Engineer: The target is a stress-response A/B barrel domain-containing protein from Acidobacteriota.
Target sequence: MIVHVVLFRPRPDVSDAEREGLLESMRVAAREVPSVRGFRIGAHLDPPPTYVLGGFPSFPWIALLEFDDTAGLQAYLTHPLHRDLGTRFNATAEAALIYDYEIAEAMK
Starting nanobody, numbered sequentially along the chain: QVQLQESGGGLVQAGGSLRLSCAASGSIVSLNNGGWYRQAPGKEREFVAGIFGGDDTLYADSVKGRFTISRDNDTVYLQMNSLKPEDTAVYYCAALKFGYGGGRRMLRYWGQGTQVTVSS

Computed backbone of the complex, before any changes:
């Protein structure tokens, strides 16, 4: 399983129209791109006080996309619906970190 | 360091035209992902137009058909036609800088803004 991870911070002044356009593009990509097995967005949780260290940046949002393999990820990255989503994301984001991970099943 | 410089702002009568320019200097900024934003007095900054890789464009509904974004190598342009008093704002150029390593980093940089004033 491949997980495409996007940590992102939207511009502080994102309009409602911009936000809705981005969300609609995400919904369309999650529904219509055949290789996407999962598409989740999560909000950052504040860490417990014992883990809080000053000076470390955080991102308020994460998007997680799941694929069966790297071919599925590549098909998504080149898909026209990803291009539309990417255009809206690039207009909306102030900062982002993007990583791809291969996920192994827990073994017993 | 990335530096963005806007030019071409000014005072114009309603129905008139202006052309804004944004030039990038310093370390690696691809204006393949450049855009224009504006902030009117007492309002939040809003997206106006963007141009992205492969010459894909996106416009706010309020400017479609009147404004055109374009670019050459190191400069992004905004042609503003049929200007209205509600287009009065400070216009900011913005661009994305990409960094690569164990992943991909994206960070937006902002220009200082140029004033556009449209009189009735």
């Amino acid at each position: 399983m491949i997980v495409h991870v996007v940590l992102f911070r939207p511009r502080p002044d994102v309009s409602d129209a911009e936000r809705e356009g981005l969300l609609e593009s995400m919904r369309v990509a999650a529904r219509e791109v055949p290789s996407v097995r999962g598409f989740r967005i999560g909000a950052h949780l504040d860490p417990p006080p014992t883990y809080v260290l000053g000076g470390f940046p955080s991102f308020p949002w994460i998007a997680l996309l799941e694929f069966d393999d790297t071919a599925g990820l590549q098909a998504y990255l080149t898909h026209p619906l990803h291009r539309d989503l990417g255009t809206r994301f690039n207009a909306t984001a102030e900062a982002a970190l993007i990583y791809d991970y291969e996920i192994a099943e827990a073994m017993k | 360091q990335v530096q963005l410089q806007e030019s071409g702002g000014g005072l114009v009568q309603a129905g008139g035209s202006l052309r804004l320019s944004c030039a990038a200097s310093g370390s690696i900024v691809s204006l393949n992902n450049g855009g224009w934003y504006r902030q009117a007095p007492g309002k939040e900054r809003e997206f106006v137009a963007g141009i992205f890789g492969g010459d894909d464009t996106l416009y706010a509904d309020s400017v479609k058909g009147r404004f055109t974004i374009s670019r050459d190598n190191d400069t992004v342009y905004l042609q503003m036609n049929s200007l209205k008093p509600e287009d009065t704002a400070v216009y900011y150029c913005a661009a994305l800088k990409f960094g690569y390593g164990g992943g991909r980093r994206m960070l937006r940089y902002w220009g200082q803004g140029t004033q556009v004033t449209v009189s009735s």
Every structure and every binding outcome discussed here is computed; none is measured.

The first design carries D56Y + L96D. Binder Asp56, in CDR2, rests against target Arg83 and forms a salt bridge with it, while binder Leu96, in CDR3, sits against target Asn90. Does D56Y + L96D reduce how well the binder is predicted to hold onto the target?

Analyst: Yes, the predicted hold is greatly reduced, so the starting design stays the baseline. The model finds no placement it trusts, which leaves no new contacts to read. A likely factor is that tyrosine has no negative charge to offer Arg83, though the pair doesn't show how much each mutation costs.

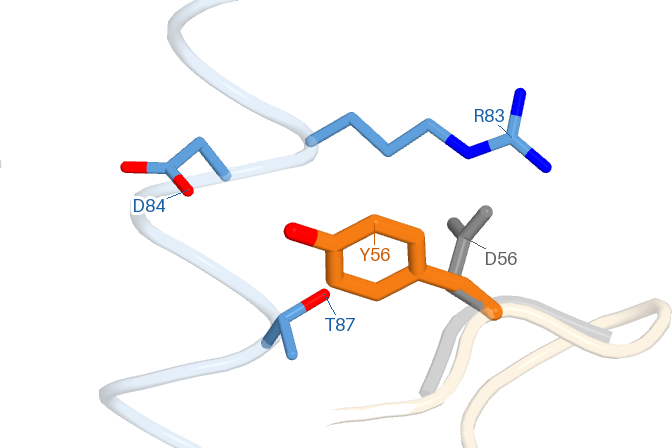
Close-up of D56Y laid onto the earlier design's pose, with the old side chain gray, the new one orange, and target residues Arg83, Asp84 and Thr87 blue. Each close-up shows one of several predicted models, with close polar atoms joined by dashes; the text goes by what most predictions agree on, which may be fewer bonds.

Engineer: Next is L96M + G103N, both in CDR3. Leu96 is the residue against target Asn90, and binder Gly103 makes only slight contact with target Ile98 and Tyr99. Is this variant worth synthesizing, going by its predicted binding?

Analyst: No, it probably binds much worse, and the baseline is unchanged. Again the predicted complex is too uncertain to assign contacts. Asparagine adds a side chain where glycine has none, so crowding near Ile98 and Tyr99 is a possible cause. Methionine is greasy like leucine, so its share of the loss is unclear.

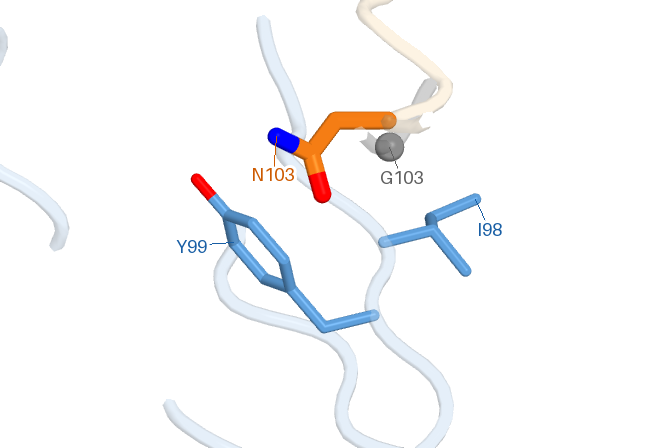
Close-up of G103N beside target residues Ile98 and Tyr99.

Engineer: Now G54Q + L96N. Binder Gly54, in CDR2, just grazes target Arg83, and Leu96 still sits against target Asn90. Is this pair likely to strengthen the predicted binding?

Analyst: No, it probably weakens it severely, and the baseline stands. No reliable pose emerges for either new residue. Asparagine is polar where leucine is greasy, so position 96 may be losing nonpolar contact; that is an inference, and the glutamine at 54 can't be cleared of blame.

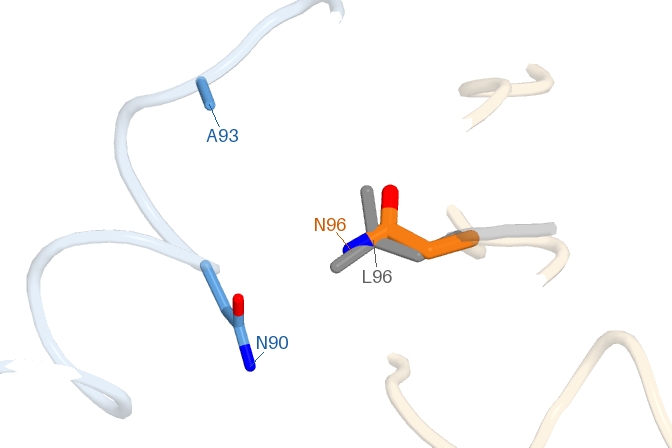
Close-up of L96N laid onto the earlier design's pose, near target residues Asn90 and Ala93.

Engineer: What about G53D + L96F? Binder Gly53, in CDR2, has only a light touch on target Arg83, and Leu96 is in its usual place against target Asn90. Does the combination confer improved predicted recognition of the target?

Analyst: No, predicted recognition worsens by a wide margin, and the baseline is kept. The binding arrangement can't be modelled with confidence. Phenylalanine is bulkier than leucine and may not fit beside Asn90. An acid near Arg83 looks reasonable on charge alone, so the contacts give no clear case against Asp53.

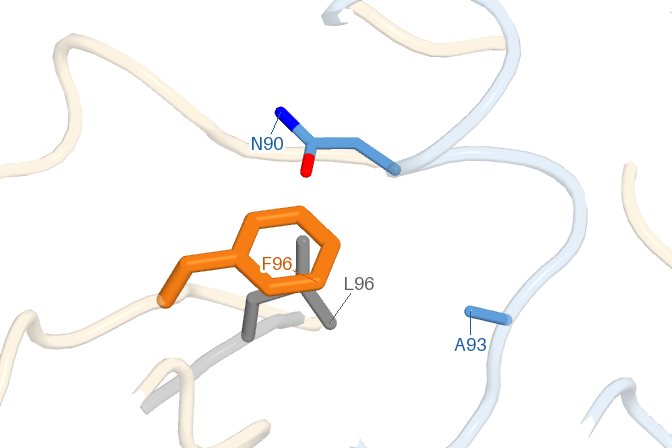
Close-up of L96F near target residues Asn90 and Ala93.

Engineer: The next design has F52Y + R104I. Binder Phe52, in CDR2, lies against target Thr87, Asn90 and Ala91. Binder Arg104, in CDR3, pairs backbone to backbone with target Ile98 and also rests against it. Does this reduce the predicted hold?

Analyst: No, the predicted hold becomes firmer, and both mutations are carried forward into a new baseline. Tyr52 keeps all three of Phe52's neighbors, and Ile104 keeps the backbone hydrogen bond to Ile98. The contact list shows no gain that accounts for the improvement. One plausible reason is that a greasy residue suits Ile98 better than a charged one, but the two mutations aren't separated.

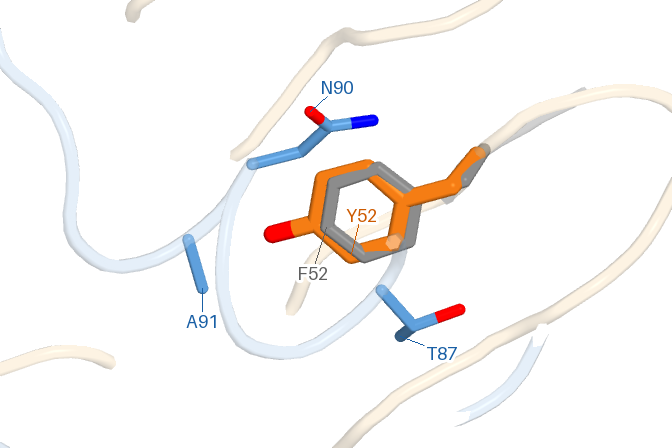
Close-up of F52Y against target residues Thr87, Asn90 and Ala91.

Engineer: On that baseline, consider I104P + L107D. Ile104 holds the backbone hydrogen bond to target Ile98, and binder Leu107, also in CDR3, sits against target Ala95. Do the predictions make this variant worth synthesizing?

Analyst: No, it probably binds far worse, and the baseline remains. The predicted structure gives no dependable position for the loop on the target. Proline stiffens the backbone, which could disturb the pairing with Ile98. Asp107 may contribute too, since nothing here isolates it.

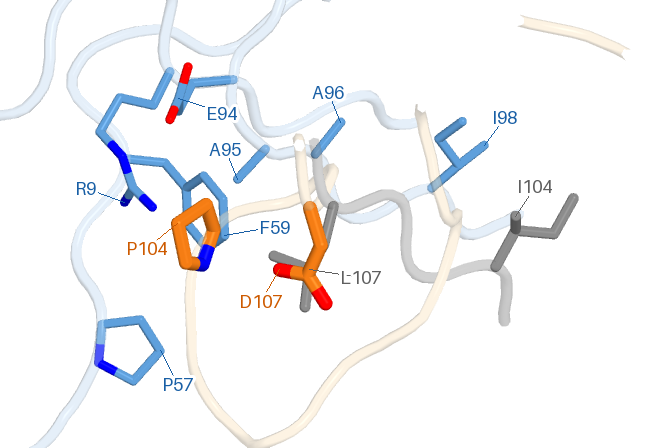
Close-up of I104P + L107D laid onto the earlier design's pose, with target residues including Glu94, Ala95, Ala96 and Ile98.

Engineer: Then L96F + G102P, both in CDR3. Leu96 sits against target Asn90, and binder Gly102 has a faint contact with target Tyr99. Is this likely to strengthen the predicted binding?

Analyst: No, it probably weakens it a great deal, so neither mutation is kept. The model can't settle on how this version docks. Glycine is flexible and proline is rigid, so the loop may no longer take the shape it needs. Phe96 now appears in two poorly ranked designs with different partners, which is suggestive but not proof against it.

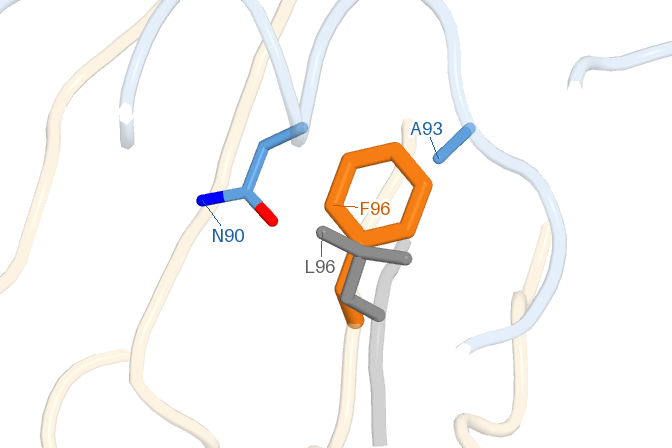
Close-up of L96F near target residues Asn90 and Ala93, in the design that also carries G102P.

Engineer: Take I104V + M106Y. Ile104 has its backbone bond to target Ile98. Binder Met106, in CDR3, rests against target Phe89 and Ala96 and forms a backbone-to-backbone hydrogen bond with Ala96. Does the pair improve predicted recognition of the target?

Analyst: No, predicted recognition is much worse, and the baseline holds its place. No trustworthy contacts can be listed. Tyrosine is bulkier and more polar than methionine, so it may suit the space by Phe89 and Ala96 poorly. Valine is a close relative of isoleucine, and the contacts don't say whether it does any harm.

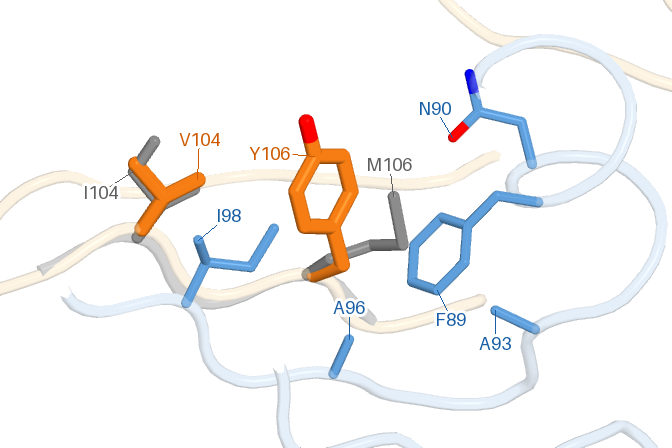
Close-up of M106Y + I104V near target residues Phe89, Asn90, Ala93, Ala96 and Ile98.

Engineer: Next, Y52I + I104L. Tyr52 covers target Thr87, Asn90 and Ala91, and Ile104 pairs with the backbone of target Ile98. Does this reduce the binder's predicted hold?

Analyst: Yes, the hold is predicted to drop sharply, and the baseline keeps Tyr52 and Ile104. The modelled pose is too unsure to interpret. Isoleucine has neither an aromatic ring nor a polar group to offer at position 52, which may matter. Leu104 is as greasy as Ile104, so simple polarity gives no reason to fault it.

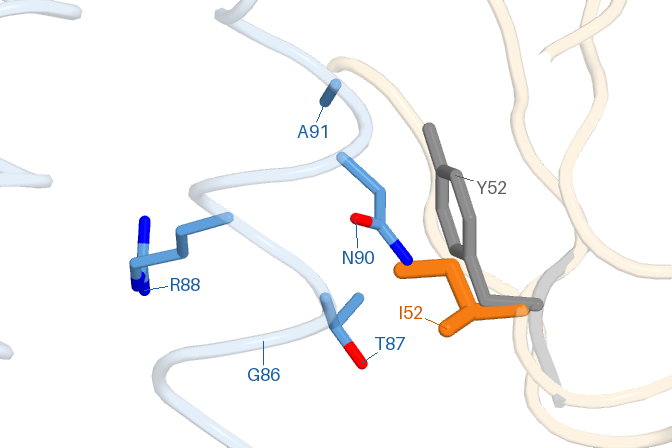
Close-up of Y52I laid onto the earlier design's pose, near target residues Gly86, Thr87, Arg88, Asn90 and Ala91.

Engineer: What of N33A + M106F? Binder Asn33, in CDR1, hydrogen-bonds to target Asn90. Met106 rests against target Phe89 and Ala96 and pairs with the backbone of Ala96. Does its predicted binding make this one worth synthesizing?

Analyst: No, it probably binds far worse, and the baseline is unchanged. Confidence in the docked arrangement is lost. Alanine's side chain can't form a hydrogen bond, so the link to Asn90 is a likely casualty. Phe106 could be equally responsible, because the two arrive together.

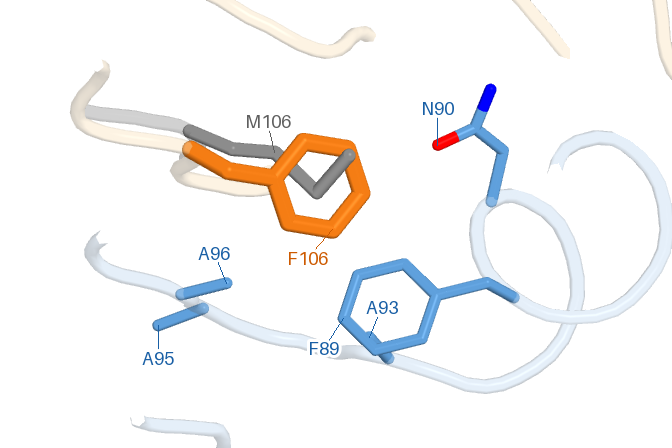
Close-up of M106F near target residues Phe89, Asn90, Ala93, Ala95 and Ala96.

Engineer: Now D56S + L58F in CDR2. Asp56 has its salt bridge to target Arg83, and binder Leu58 lies against target Thr87. Is the pair likely to strengthen the predicted binding?

Analyst: No, it probably weakens it heavily, and neither mutation is adopted. The prediction offers no firm pose. Serine is polar but uncharged, so it can't replace the attraction between Asp56 and Arg83. That fits the earlier result with Tyr56, though Phe58 may add its own cost.

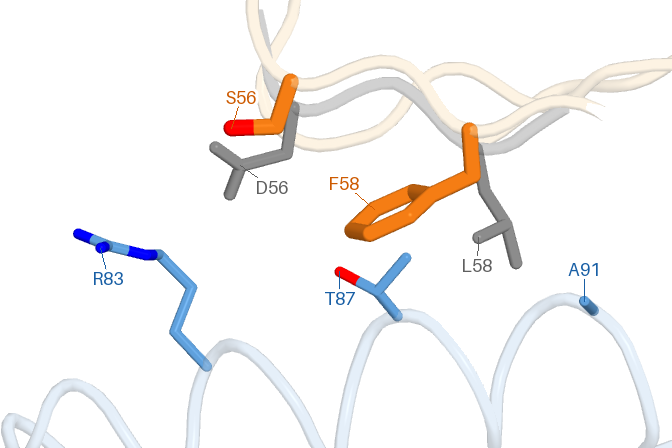
Close-up of L58F + D56S laid onto the earlier design's pose, near target residues Arg83, Thr87 and Ala91.

Engineer: Consider Y52D + D56E. Tyr52 touches target Thr87, Asn90 and Ala91, and Asp56 is bound to target Arg83 through its salt bridge. Does this confer improved predicted recognition?

Analyst: No; predicted recognition is about the same, so the baseline stays as it is. This time the pose is readable. Asp52 gains a salt bridge with Arg83 and a hydrogen bond to Thr87 but gives up the contacts with Asn90 and Ala91. Glu56 keeps the salt bridge with Arg83. Elsewhere, binder Phe47 now meets target Glu18 and binder Leu58 meets target Arg88. The new charge attraction may simply offset the lost aromatic contact.

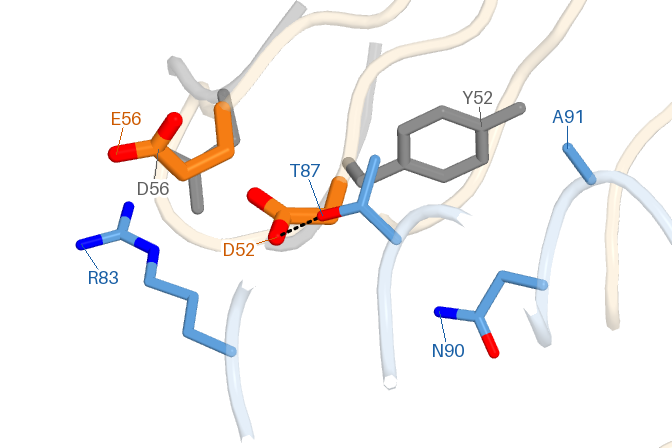
Close-up of Y52D + D56E near target residues Arg83, Thr87, Asn90 and Ala91.

Engineer: The next design has I28T + L107K. Binder Ile28, in CDR1, has no steady contact with the target, and Leu107 sits against target Ala95. Does it reduce the predicted hold?

Analyst: No, the hold is predicted to become firmer, and both mutations join the baseline. Thr28 still has no steady target contact. Lys107 makes only light contact with target Glu94 and Ala95. Its positive charge near the negative Glu94 may help, but the contacts are slight and the benefit can't be assigned to one mutation.

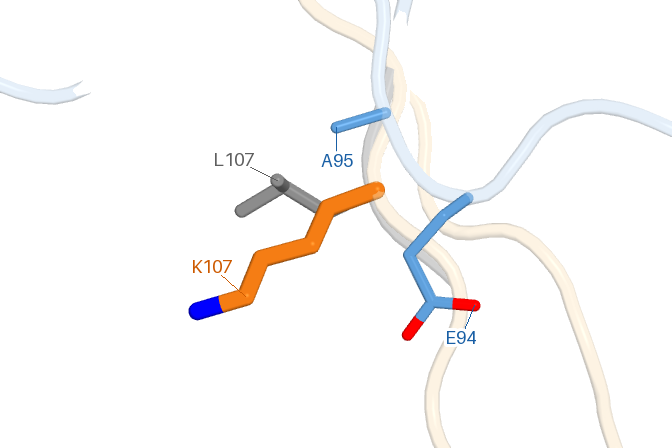
Close-up of L107K near target residues Glu94 and Ala95.

Engineer: On the updated baseline, look at G54E + D55G. Neither binder residue, both in CDR2, has a steady contact with the target. Is the variant worth synthesizing on the strength of its predicted binding?

Analyst: Yes, likely worth it: binding is predicted to improve, and both mutations are carried forward. Glu54 lightly touches target Arg83, while Gly55 still has no steady contact. Opposite charges at 54 and Arg83 offer a reasonable explanation, with the caution that Gly55 may also matter through the shape of the loop.

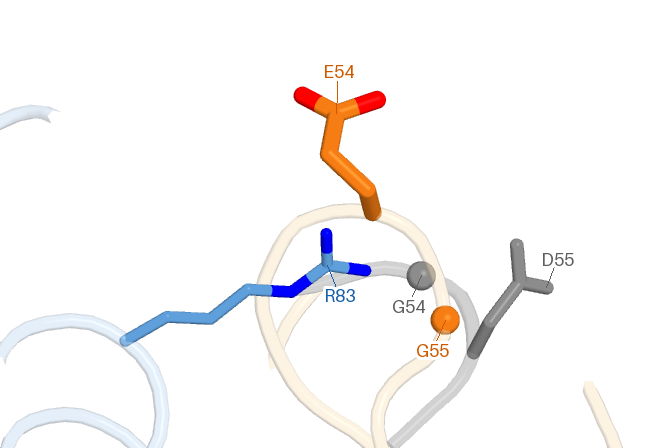
Close-up of G54E + D55G near target residue Arg83.

Engineer: Next comes L96V + I104T. Leu96 rests against target Asn90. In this baseline Ile104 both pairs with the backbone of target Ile98 and sits against it. Is this likely to strengthen the predicted binding?

Analyst: No, it probably weakens it, though this loss is plain rather than drastic. The baseline is retained. Thr104 preserves both the backbone hydrogen bond and the contact with Ile98, while Val96 has only a marginal touch on Asn90. Valine is smaller than leucine, so reduced contact at 96 is a likely contributor, but Thr104 isn't ruled out.

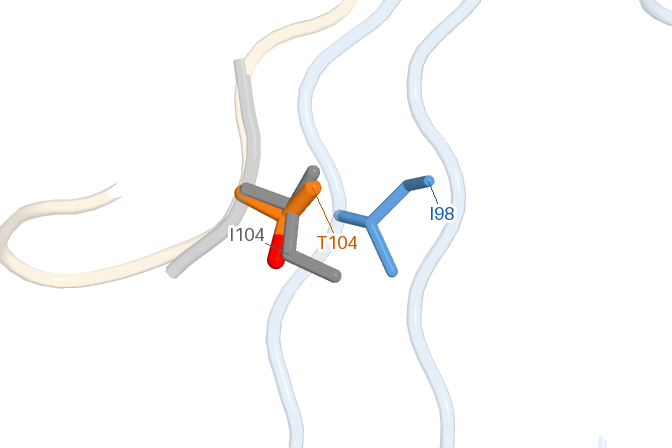
Close-up of I104T near target residue Ile98.

Engineer: Then Y52W + R108Y. Tyr52 covers target Thr87, Asn90 and Ala91. Binder Arg108, in CDR3, rests against target Arg11 and Glu94, despite its like charge close to Arg11. Its side chain hydrogen-bonds to the backbone of Asn90 and Ala93, and its own backbone pairs with that of Glu94. Does the combination improve predicted recognition?

Analyst: No, predicted recognition worsens greatly, and the baseline stands. The model no longer places the binder with any certainty. Tyrosine lacks arginine's positive charge, which suits the neighboring Glu94, so R108Y is a plausible source of trouble. Trp52 is bulkier than Tyr52 and remains a suspect as well.

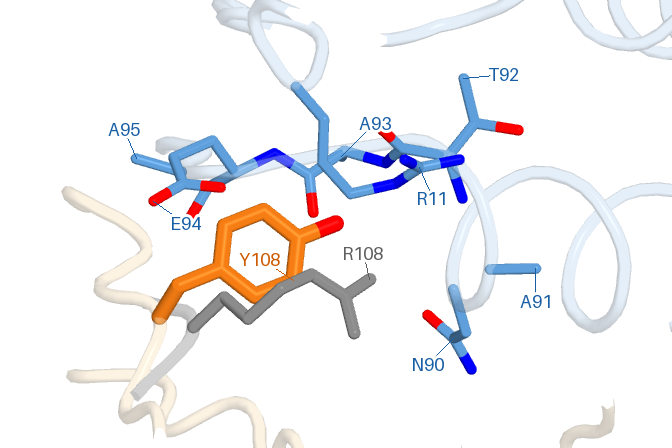
Close-up of R108Y laid onto the earlier design's pose, with target residues including Arg11, Asn90, Ala93 and Glu94.

Engineer: What about E54T + I104E? Glu54 lightly touches target Arg83, and Ile104 sits against target Ile98 while sharing a backbone hydrogen bond with it. Does this reduce the predicted hold?

Analyst: Yes, the predicted hold falls steeply, so Glu54 and Ile104 stay. No dependable contacts come out of the model. A charged glutamate is a poor match for greasy Ile98, which may explain part of the loss. Removing the negative charge at 54 could also count.

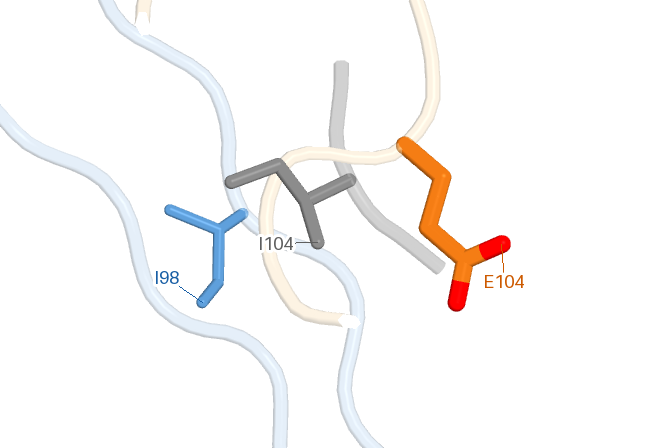
Close-up of I104E near target residue Ile98.

Engineer: Consider G55D + I104R, which puts back the starting residues at both positions. Gly55 has no steady target contact, and Ile104 has its backbone bond and side-chain contact with target Ile98. Is it worth synthesizing, judging by predicted binding?

Analyst: No, it probably binds far worse, and the baseline is kept. Asp55 still has no steady contact. Arg104 retains the backbone hydrogen bond but no longer rests against Ile98. Losing greasy contact there fits a decline, yet the contacts alone don't explain so large a drop.

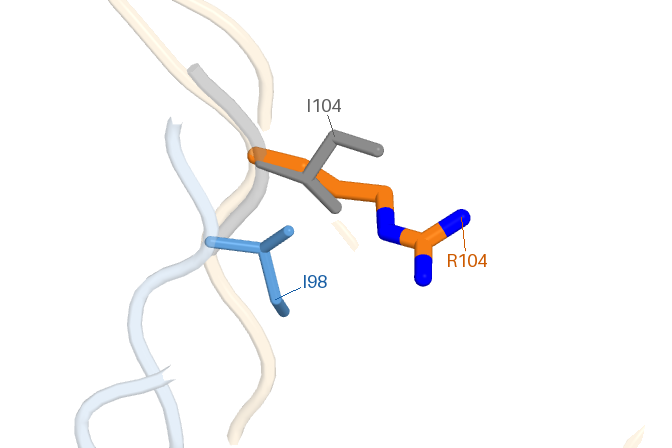
Close-up of I104R near target residue Ile98.

Engineer: Which design is the overall best, and what does it carry?

Analyst: It is the current baseline, with F52Y + R104I + I28T + L107K + G54E + D55G. It is predicted to bind far better than the starting design, and its modelled interface is confident.
Final design: QVQLQESGGGLVQAGGSLRLSCAASGSTVSLNNGGWYRQAPGKEREFVAGIYGEGDTLYADSVKGRFTISRDNDTVYLQMNSLKPEDTAVYYCAALKFGYGGGIRMKRYWGQGTQVTVSS

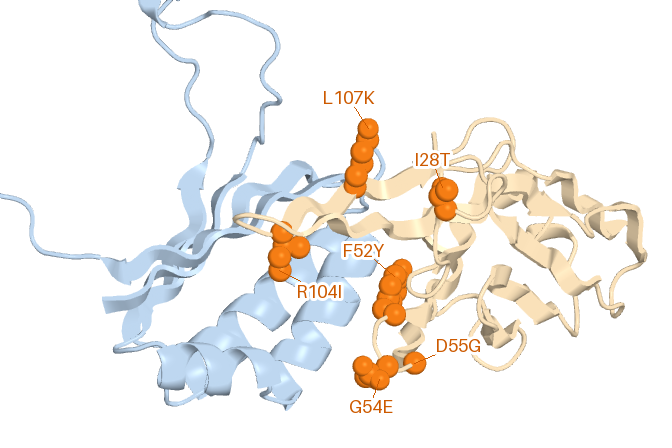
The whole final complex, with the target pale blue, the binder pale orange, and the side chains that differ from the start shown as orange spheres.

Engineer: So what does this target want from a binder?

Analyst: The predictions favor negative charge in CDR2 facing target Arg83. Asp56 carries the salt bridge; glutamate also keeps it, while the designs with tyrosine or serine there fare badly. Glu54 belongs to an improving pair. At 52, tyrosine covers Thr87, Asn90 and Ala91. Aspartate holds level alongside D56E, but isoleucine and tryptophan appear only in poorly ranked designs.

In CDR3, they favor keeping Leu96 against Asn90, since every replacement tried there sits in a losing pair. Ile104 suits Ile98 through its backbone bond and greasy side chain, but valine and leucine also appear in losing designs, so greasiness alone isn't enough. Met106 belongs by Phe89, Ala95 and Ala96, where the bulkier aromatics do poorly. Arg108 is best kept for Glu94 and the backbone of Asn90 and Ala93. At 107, lysine is in a winning pair and aspartate in a losing one, consistent with nearby Glu94.

The framework contributes too, though it is never varied: Tyr37 and Trp110 against Arg11, Arg45 in a salt bridge with Asp13, and Phe47 against Glu18 and Ala91. Asn33 is less certain, because its bond to Asn90 is absent from the final contacts.

What to avoid, on these predictions, is losing the acid at 56, putting charge at 104, or placing proline at 102 or 104. Since all the mutations come in pairs, each of these is a lead to test singly, not a settled rule.